Scientist: The target is a bacterial glyoxalase: MTGVDFVALQVRDLEAAAAFYEKRLGLRRNPAGPPHAVVFATEPIPFAVREPLPGVDLESVPRPGLGVALWFKTDDAQRLHDELAAAGVPILSDPVDGPFGRTFSFSDPDGYAVTVHDR

The starting nanobody, numbered sequentially along its chain, is: QVQLQESGGGLVQPGGSLRLSCAASGFTISGAFMSWVRQAPGEGREWVSSIDGGSGKIWYADSVKGRFTIARDNVKNTLYLLMDSLKSDDTAVYYCAKFPSPYDVDRDIYWGQGTQVTVSS

Predicted structure:
Amino acid sequence: MTGVDFVALQVRDLEAAAAFYEKRLGLRRNPAGPPHAVVFATEPIPFAVREPLPGVDLESVPRPGLGVALWFKTDDAQRLHDELAAAGVPILSDPVDGPFGRTFSFSDPDGYAVTVHDR
Amino acid sequence: QVQLQESGGGLVQPGGSLRLSCAASGFTISGAFMSWVRQAPGEGREWVSSIDGGSGKIWYADSVKGRFTIARDNVKNTLYLLMDSLKSDDTAVYYCAKFPSPYDVDRDIYWGQGTQVTVSS
Repeated sequence: MTGVDFVALQVRDLEAAAAFYEKRLGLRRNPAGPPHAVVFATEPIPFAVREPLPGVDLESVPRPGLGVALWFKTDDAQRLHDELAAAGVPILSDPVDGPFGRTFSFSDPDGYAVTVHDR
Repeated sequence: QVQLQESGGGLVQPGGSLRLSCAASGFTISGAFMSWVRQAPGEGREWVSSIDGGSGKIWYADSVKGRFTIARDNVKNTLYLLMDSLKSDDTAVYYCAKFPSPYDVDRDIYWGQGTQVTVSS
């Protein structure tokens, strides 16, 4: 066992979620992904969004991913914060400096909480 | 509910020492990512030091390395900042904070009210 090597989020609108991560976070789509998912060419592991599994009703889930912390590294956390805030993306935690650089959190389109840091 | 209360600030001469305390309630600091942050007049907030409650790992900003020591008392649920060799540019309001960490799914930052430290002759 080497560790976690893939993360996928179930989302309500696949193309809307994929466009969000591509446009707002600058992630690059892997064109060879399966038809019900968009896989991003992220390091150190792939990150994906996917259609809900059969029987899953995301509309009834008020806080998806409740027990999970998702952290992404960027080159400039303050600039990303300002862009997301200007686009109306909910900011869950304001930027603060710390040992991981400038760090903040936001809500993605489906309500997943995402943390961003730049060191 | 999470509450943080700082104390121990005051007026001190250059080269002097102070010990700041932060009493925490509503959570246990032994499992938390705790930080000291300061804000000088007219300036933004400057991160000073952090301790990871789980691993015990400690970080310092370059501006305070060798002069400041972060510590905690898990029995009293209290965070400390021991400040030695104080300089005039250490003058600031010092805040205790609970920061998000990869080990903690709570994404909120919780701030204390701050305690004033003034270094002047």

Colleague: All structures and binding effects here are predictions, not experimental measurements.

Scientist: How would D52→E with R107→Q change the interaction? Binder D52 in CDR2 has no steady contact, while R107 in CDR3 rests on target S105 and A113 and makes a backbone hydrogen bond to S93.

Colleague: They are predicted to weaken it. No reliable pose emerges, so contacts cannot explain the loss, and neither mutation can be singled out.

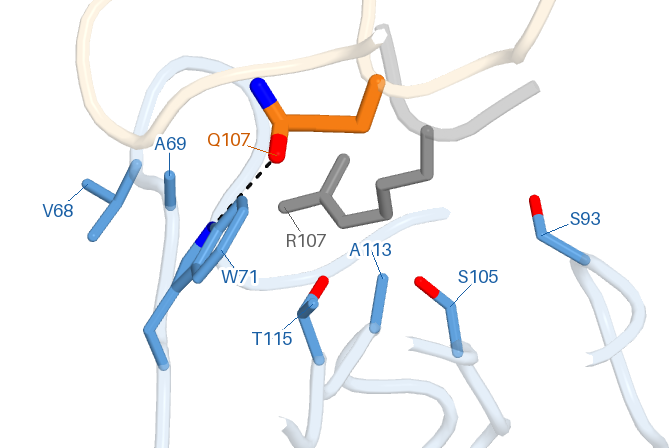
R107→Q near target S93, S105 and A113, with the old side chain gray, the new one orange and target residues blue. Dashes in these pictures mark polar contacts in a single prediction; the discussion ignores those that don't recur across predictions.

Scientist: Imagine the starting design with W59→I and D104→I. Binder W59 in CDR2 lies against target P99 and F100, and D104 in CDR3 grazes target A69. How would affinity compare?

Colleague: Predicted affinity is lower, and the pose is uncertain. Removing a broad ring from that target loop may hurt, though D104→I could also be responsible.

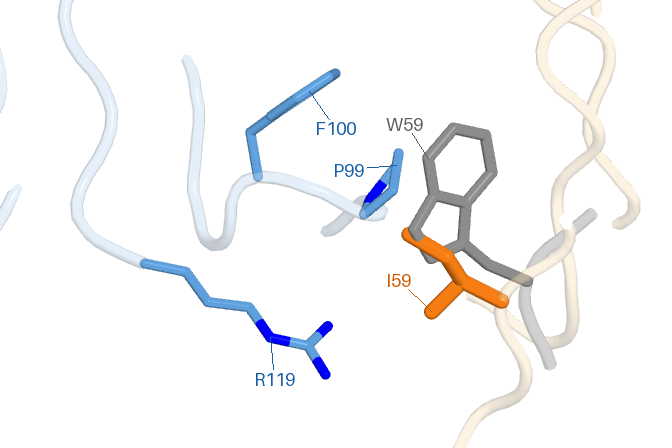
W59→I beside target P99 and F100.

Scientist: Binder D108 only brushes target L92 and S93. Is D108→N tighter, looser or the same?

Colleague: About the same, as modelled, so the starting design stays. Asparagine just reaches target L92, and the negative charge seems to matter little here.

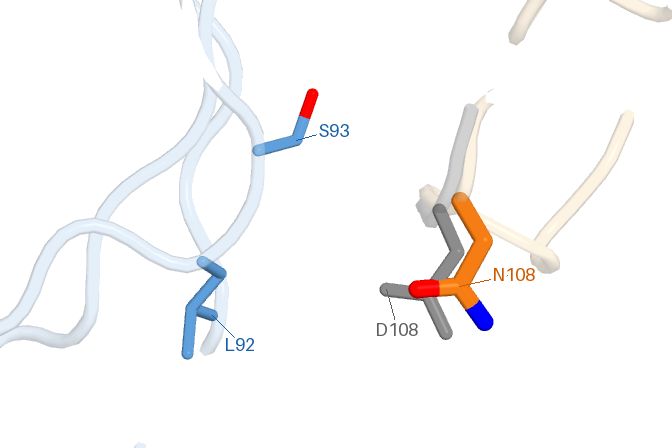
D108→N beside target L92 and S93.

Scientist: How do you rate R107→Y alone, replacing the arginine that meets target S93, S105 and A113?

Colleague: It is predicted to far outperform the start and becomes the best design so far. Tyrosine keeps those contacts and adds packing against target R63 and L92. Its ring probably covers this patch better, and removing a positive charge near R63 may help.

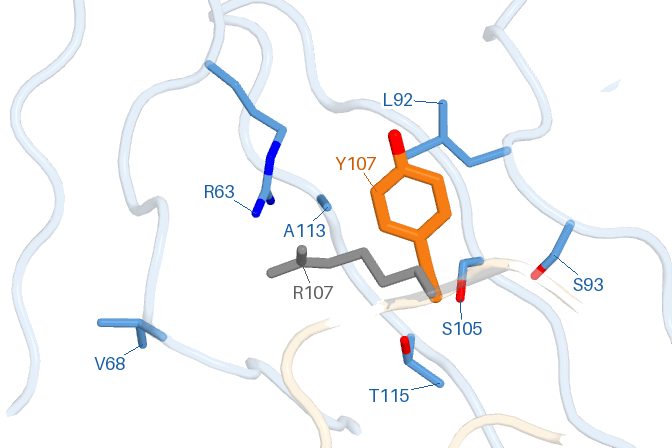
R107→Y among target R63, L92, S93, S105 and A113.

Scientist: With Y107 carried forward, what would S101→L and P102→W do? In CDR3, S101 skims target W71, while P102 sits against target W71 and F100.

Colleague: They would greatly weaken predicted binding. Leucine packs against target W71, but the new tryptophan only grazes A69 and W71, and binder V105 loses its packing on target G67 and V68. The combined bulk may displace CDR3.

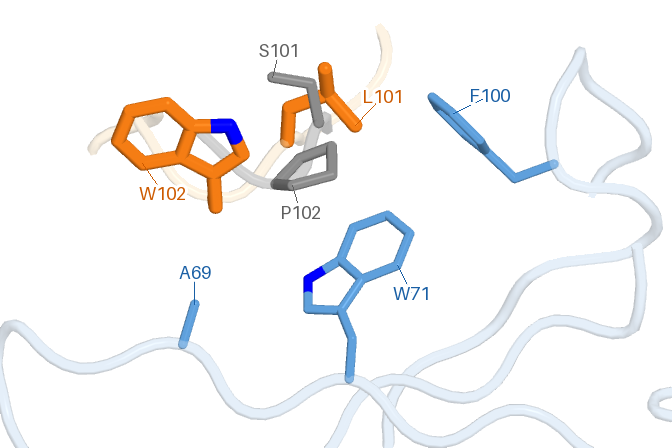
S101→L and P102→W near target A69, W71 and F100, with the old binder laid onto the new pose.

Scientist: Picture V105→P with Y107→G. Binder V105 lies on target G67 and V68, and Y107 meets target R63, L92, S93, S105 and A113. Where would affinity stand?

Colleague: Far below the best design so far, by prediction, with no dependable pose. Glycine removes the ring and makes the backbone more flexible, a plausible cost that this pair doesn't isolate.

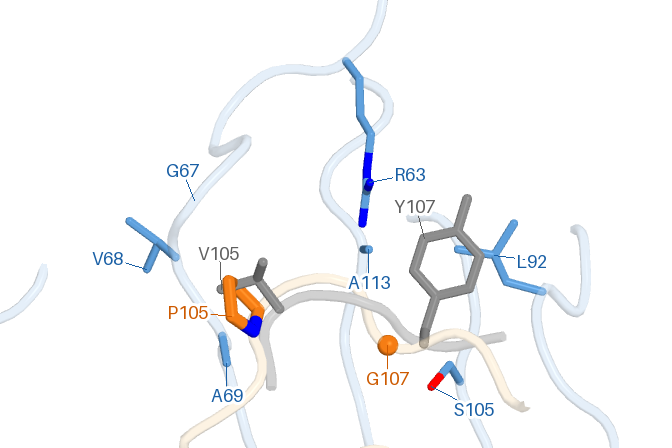
V105→P and Y107→G near target R63, G67, V68 and L92.

Scientist: What is the verdict on F33→L with Y107→N? Binder F33 in CDR1 covers target P99 and F100, and the tyrosine occupies the patch around target L92.

Colleague: Predicted binding is about the same, so neither is kept. Leucine retains target P99. Asparagine gives up the ring's packing but keeps the backbone bond to target S93 and adds a hydrogen bond to T115. That bond, or the leucine, may compensate.

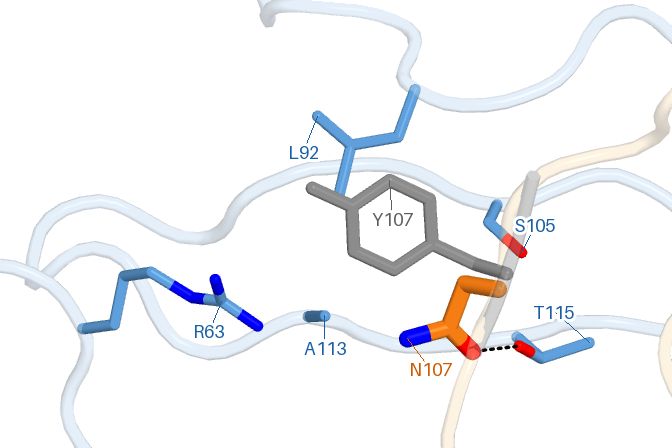
Y107→N near target R63, L92 and T115.

Scientist: How does a mutant with S101→I and Y107→L fare? It replaces the serine skimming target W71 and that same tyrosine.

Colleague: It is expected to fall far short of the best design so far. Its placement is too uncertain to say why, although a branched side chain might crowd target W71.

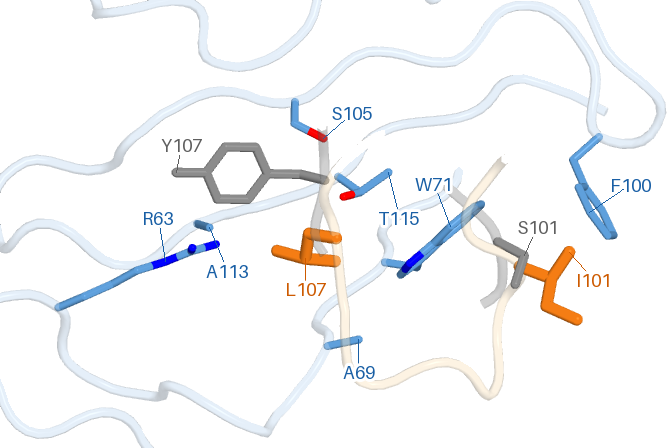
S101→I and Y107→L near target R63, W71 and A113.

Scientist: How would P102→Y with Y107→P change things? The old proline touches target W71 and F100, and the old tyrosine reaches target R63 and L92.

Colleague: They would weaken the modelled interaction. Binder Y102 keeps both partners. P107 loses target R63, but rests on L92 and A113 with backbone bonds to S93 and S105. These contacts don't clearly explain the decline.

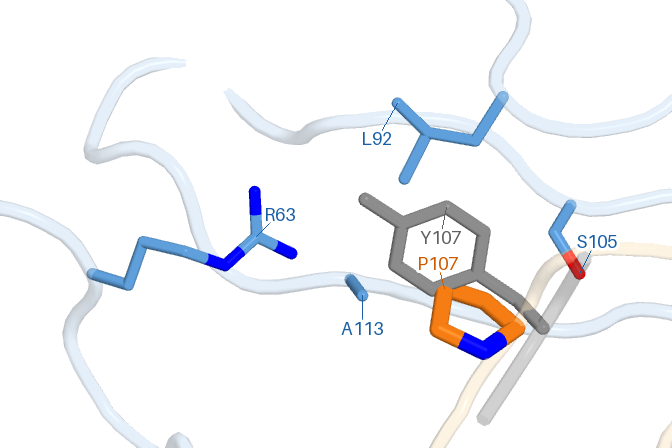
Y107→P among target R63, L92, S105 and A113.

Scientist: Suppose the only mutation is P102→R, at that same contact with target W71 and F100. How does affinity compare?

Colleague: Computed affinity is roughly unchanged, and proline stays. Arginine lies against both rings, so its long side chain can probably supply similar packing.

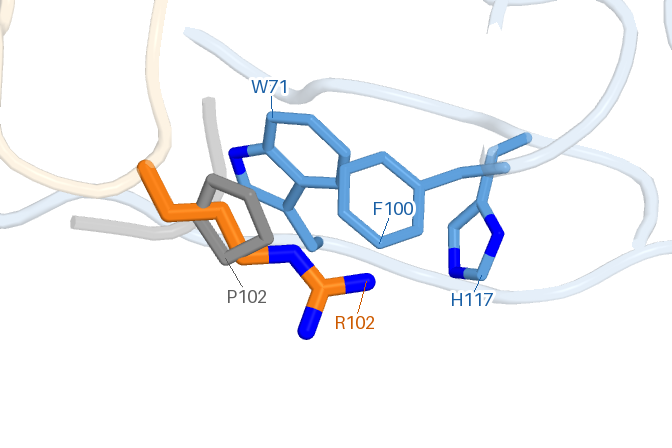
P102→R beside target W71, F100 and H117.

Scientist: Tighter, looser or the same for F33→L with V105→P? The phenylalanine contacts target P99 and F100, the valine target G67 and V68.

Colleague: Tighter, by prediction, making this the best design so far. Both new residues keep the same partners, so contacts alone don't explain the gain. Proline may steady CDR3, or leucine may fit more comfortably.

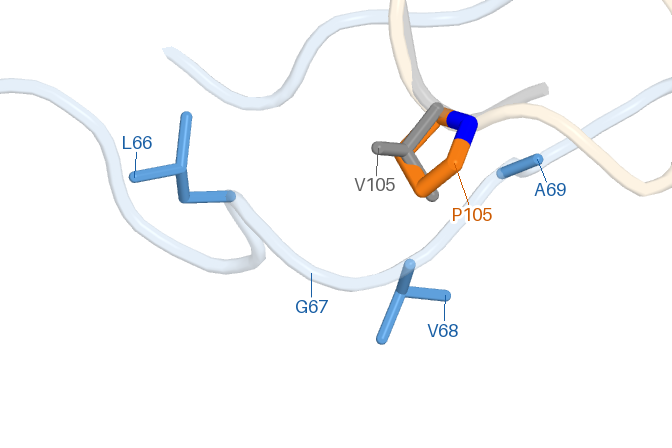
V105→P beside target L66, G67, V68 and A69.

Scientist: Now carrying L33, P105 and Y107, evaluate S101→M. The serine lightly touches target A69 and W71.

Colleague: It is predicted to underperform. Methionine reaches target F100, but binder L33 loses its packing on that ring, and P105 loses target V68. A larger side chain here seems to unsettle neighbouring contacts, which fits the mutants containing L101 and I101.

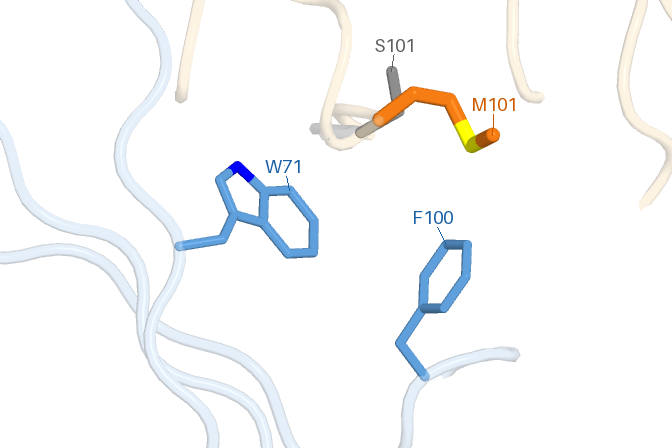
S101→M near target W71 and F100.

Scientist: What would S50→W with P100→S do to the interaction? Binder S50 in CDR2 sits against target P99, and binder P100 grazes target W71.

Colleague: Predicted binding weakens greatly, leaving no trustworthy pose. Tryptophan may be too large beside target P99, or losing proline may loosen CDR3.

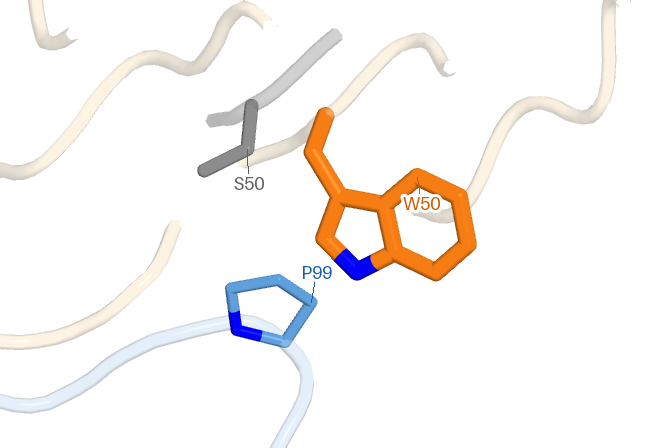
S50→W beside target P99.

Scientist: Imagine Y107→P with D108→H. The tyrosine now hydrogen-bonds to target R63, alongside its contacts with L92, S93, S105 and A113, while the aspartate hardly reaches L92. How would affinity compare?

Colleague: Predicted affinity is higher, and this becomes the best design so far. Proline rests on target L92 and A113, with backbone bonds to S93 and S105. Histidine packs against target L92, and binder I109 gains target S93. Proline may hold the backbone in a bonding shape while histidine adds surface. But P107 also appears in an earlier losing mutant, so any benefit probably depends on its surroundings.

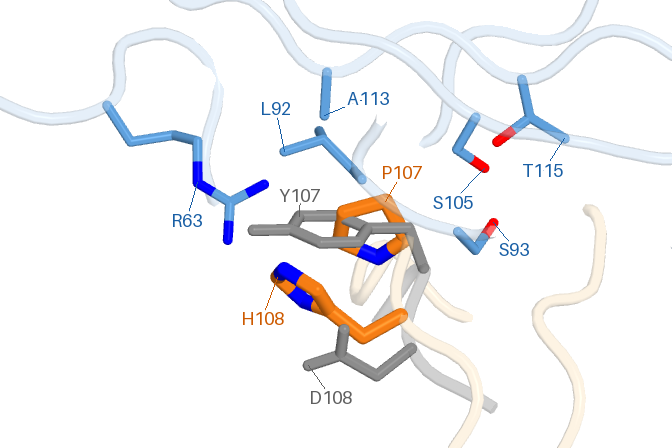
Y107→P and D108→H near target L92, S93, S105 and A113.

Scientist: With those kept, what is your verdict on P102→A and P107→S? Binder P102 meets target W71 and F100, and P107 has the contacts you just described.

Colleague: Much looser, as modelled. Alanine keeps only target W71, and serine only the backbone bond to S93. Binder H108 loses target L92, although W59 gains target F100. Replacing both prolines probably sacrifices packing and loop rigidity together.

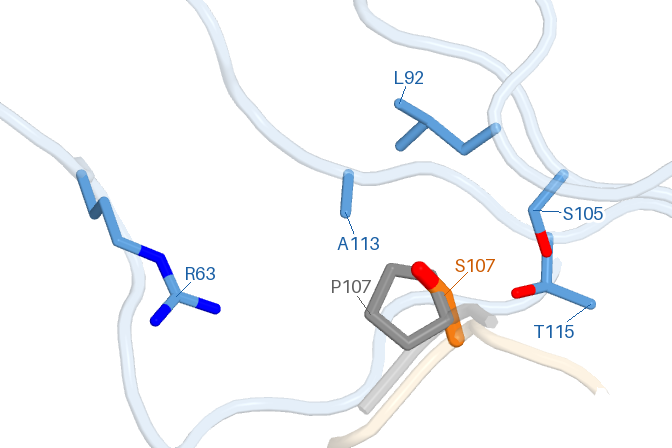
P107→S near target L92, S105 and A113.

Scientist: How do L33→F and P105→I measure up? The leucine now touches target P99, and the proline target G67 and V68.

Colleague: They are expected to underperform the best design so far. Phenylalanine adds target F100 and isoleucine adds A69, so lost contacts aren't the explanation. As before, loop rigidity or the fit at position 33 may matter more.

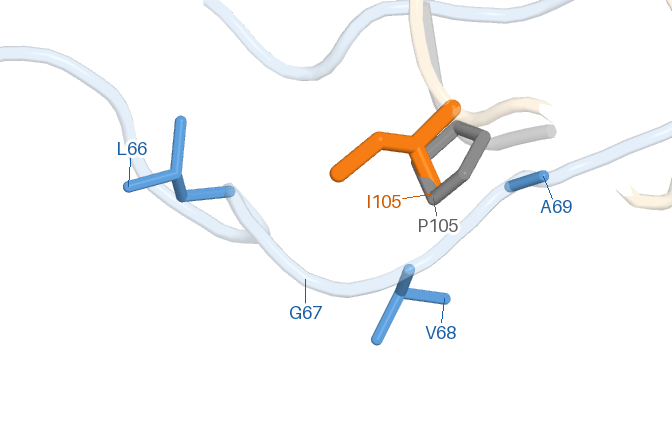
P105→I beside target G67, V68 and A69.

Scientist: Which design is best overall?

Colleague: The one carrying F33→L, V105→P, R107→P and D108→H, with a confidently modelled interface and far better predicted binding than the start: QVQLQESGGGLVQPGGSLRLSCAASGFTISGALMSWVRQAPGEGREWVSSIDGGSGKIWYADSVKGRFTIARDNVKNTLYLLMDSLKSDDTAVYYCAKFPSPYDPDPHIYWGQGTQVTVSS

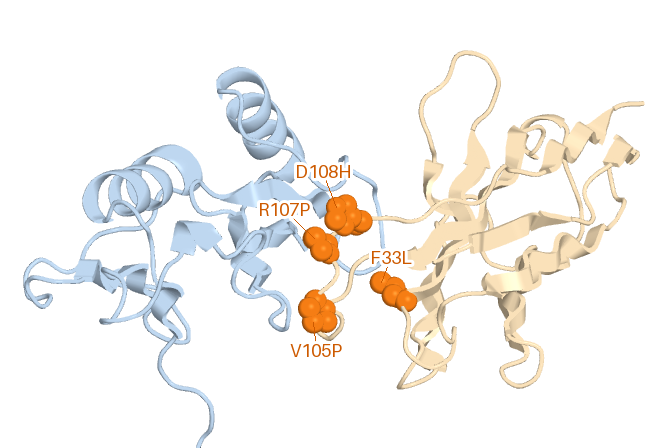
The final complex, with the target pale blue, the binder pale orange and side chains that differ from the start as orange spheres.

Scientist: What does this target want from a binder?

Colleague: The predictions favor largely nonpolar cover for the target loop from V96 to F100. Binder L33, W47, W59 and the small S50 surround target P99, while binder F99 and I109 meet target V96.

In CDR3, they favor a small residue at 101, where serine ends up making a backbone bond to target W71, and a side chain at 102 that spans target W71 and F100, as proline or arginine does. Proline at 105 is favored together with leucine at 33. Position 107 does best combining a backbone bond to target S93 with packing on L92 and A113, through tyrosine or through proline paired with H108.

They argue against enlarging 101. From paired mutations only, they also caution against bulk at 50, losing W59, tryptophan or alanine at 102, and glycine or serine at 107. Added contacts alone don't guarantee better predicted binding.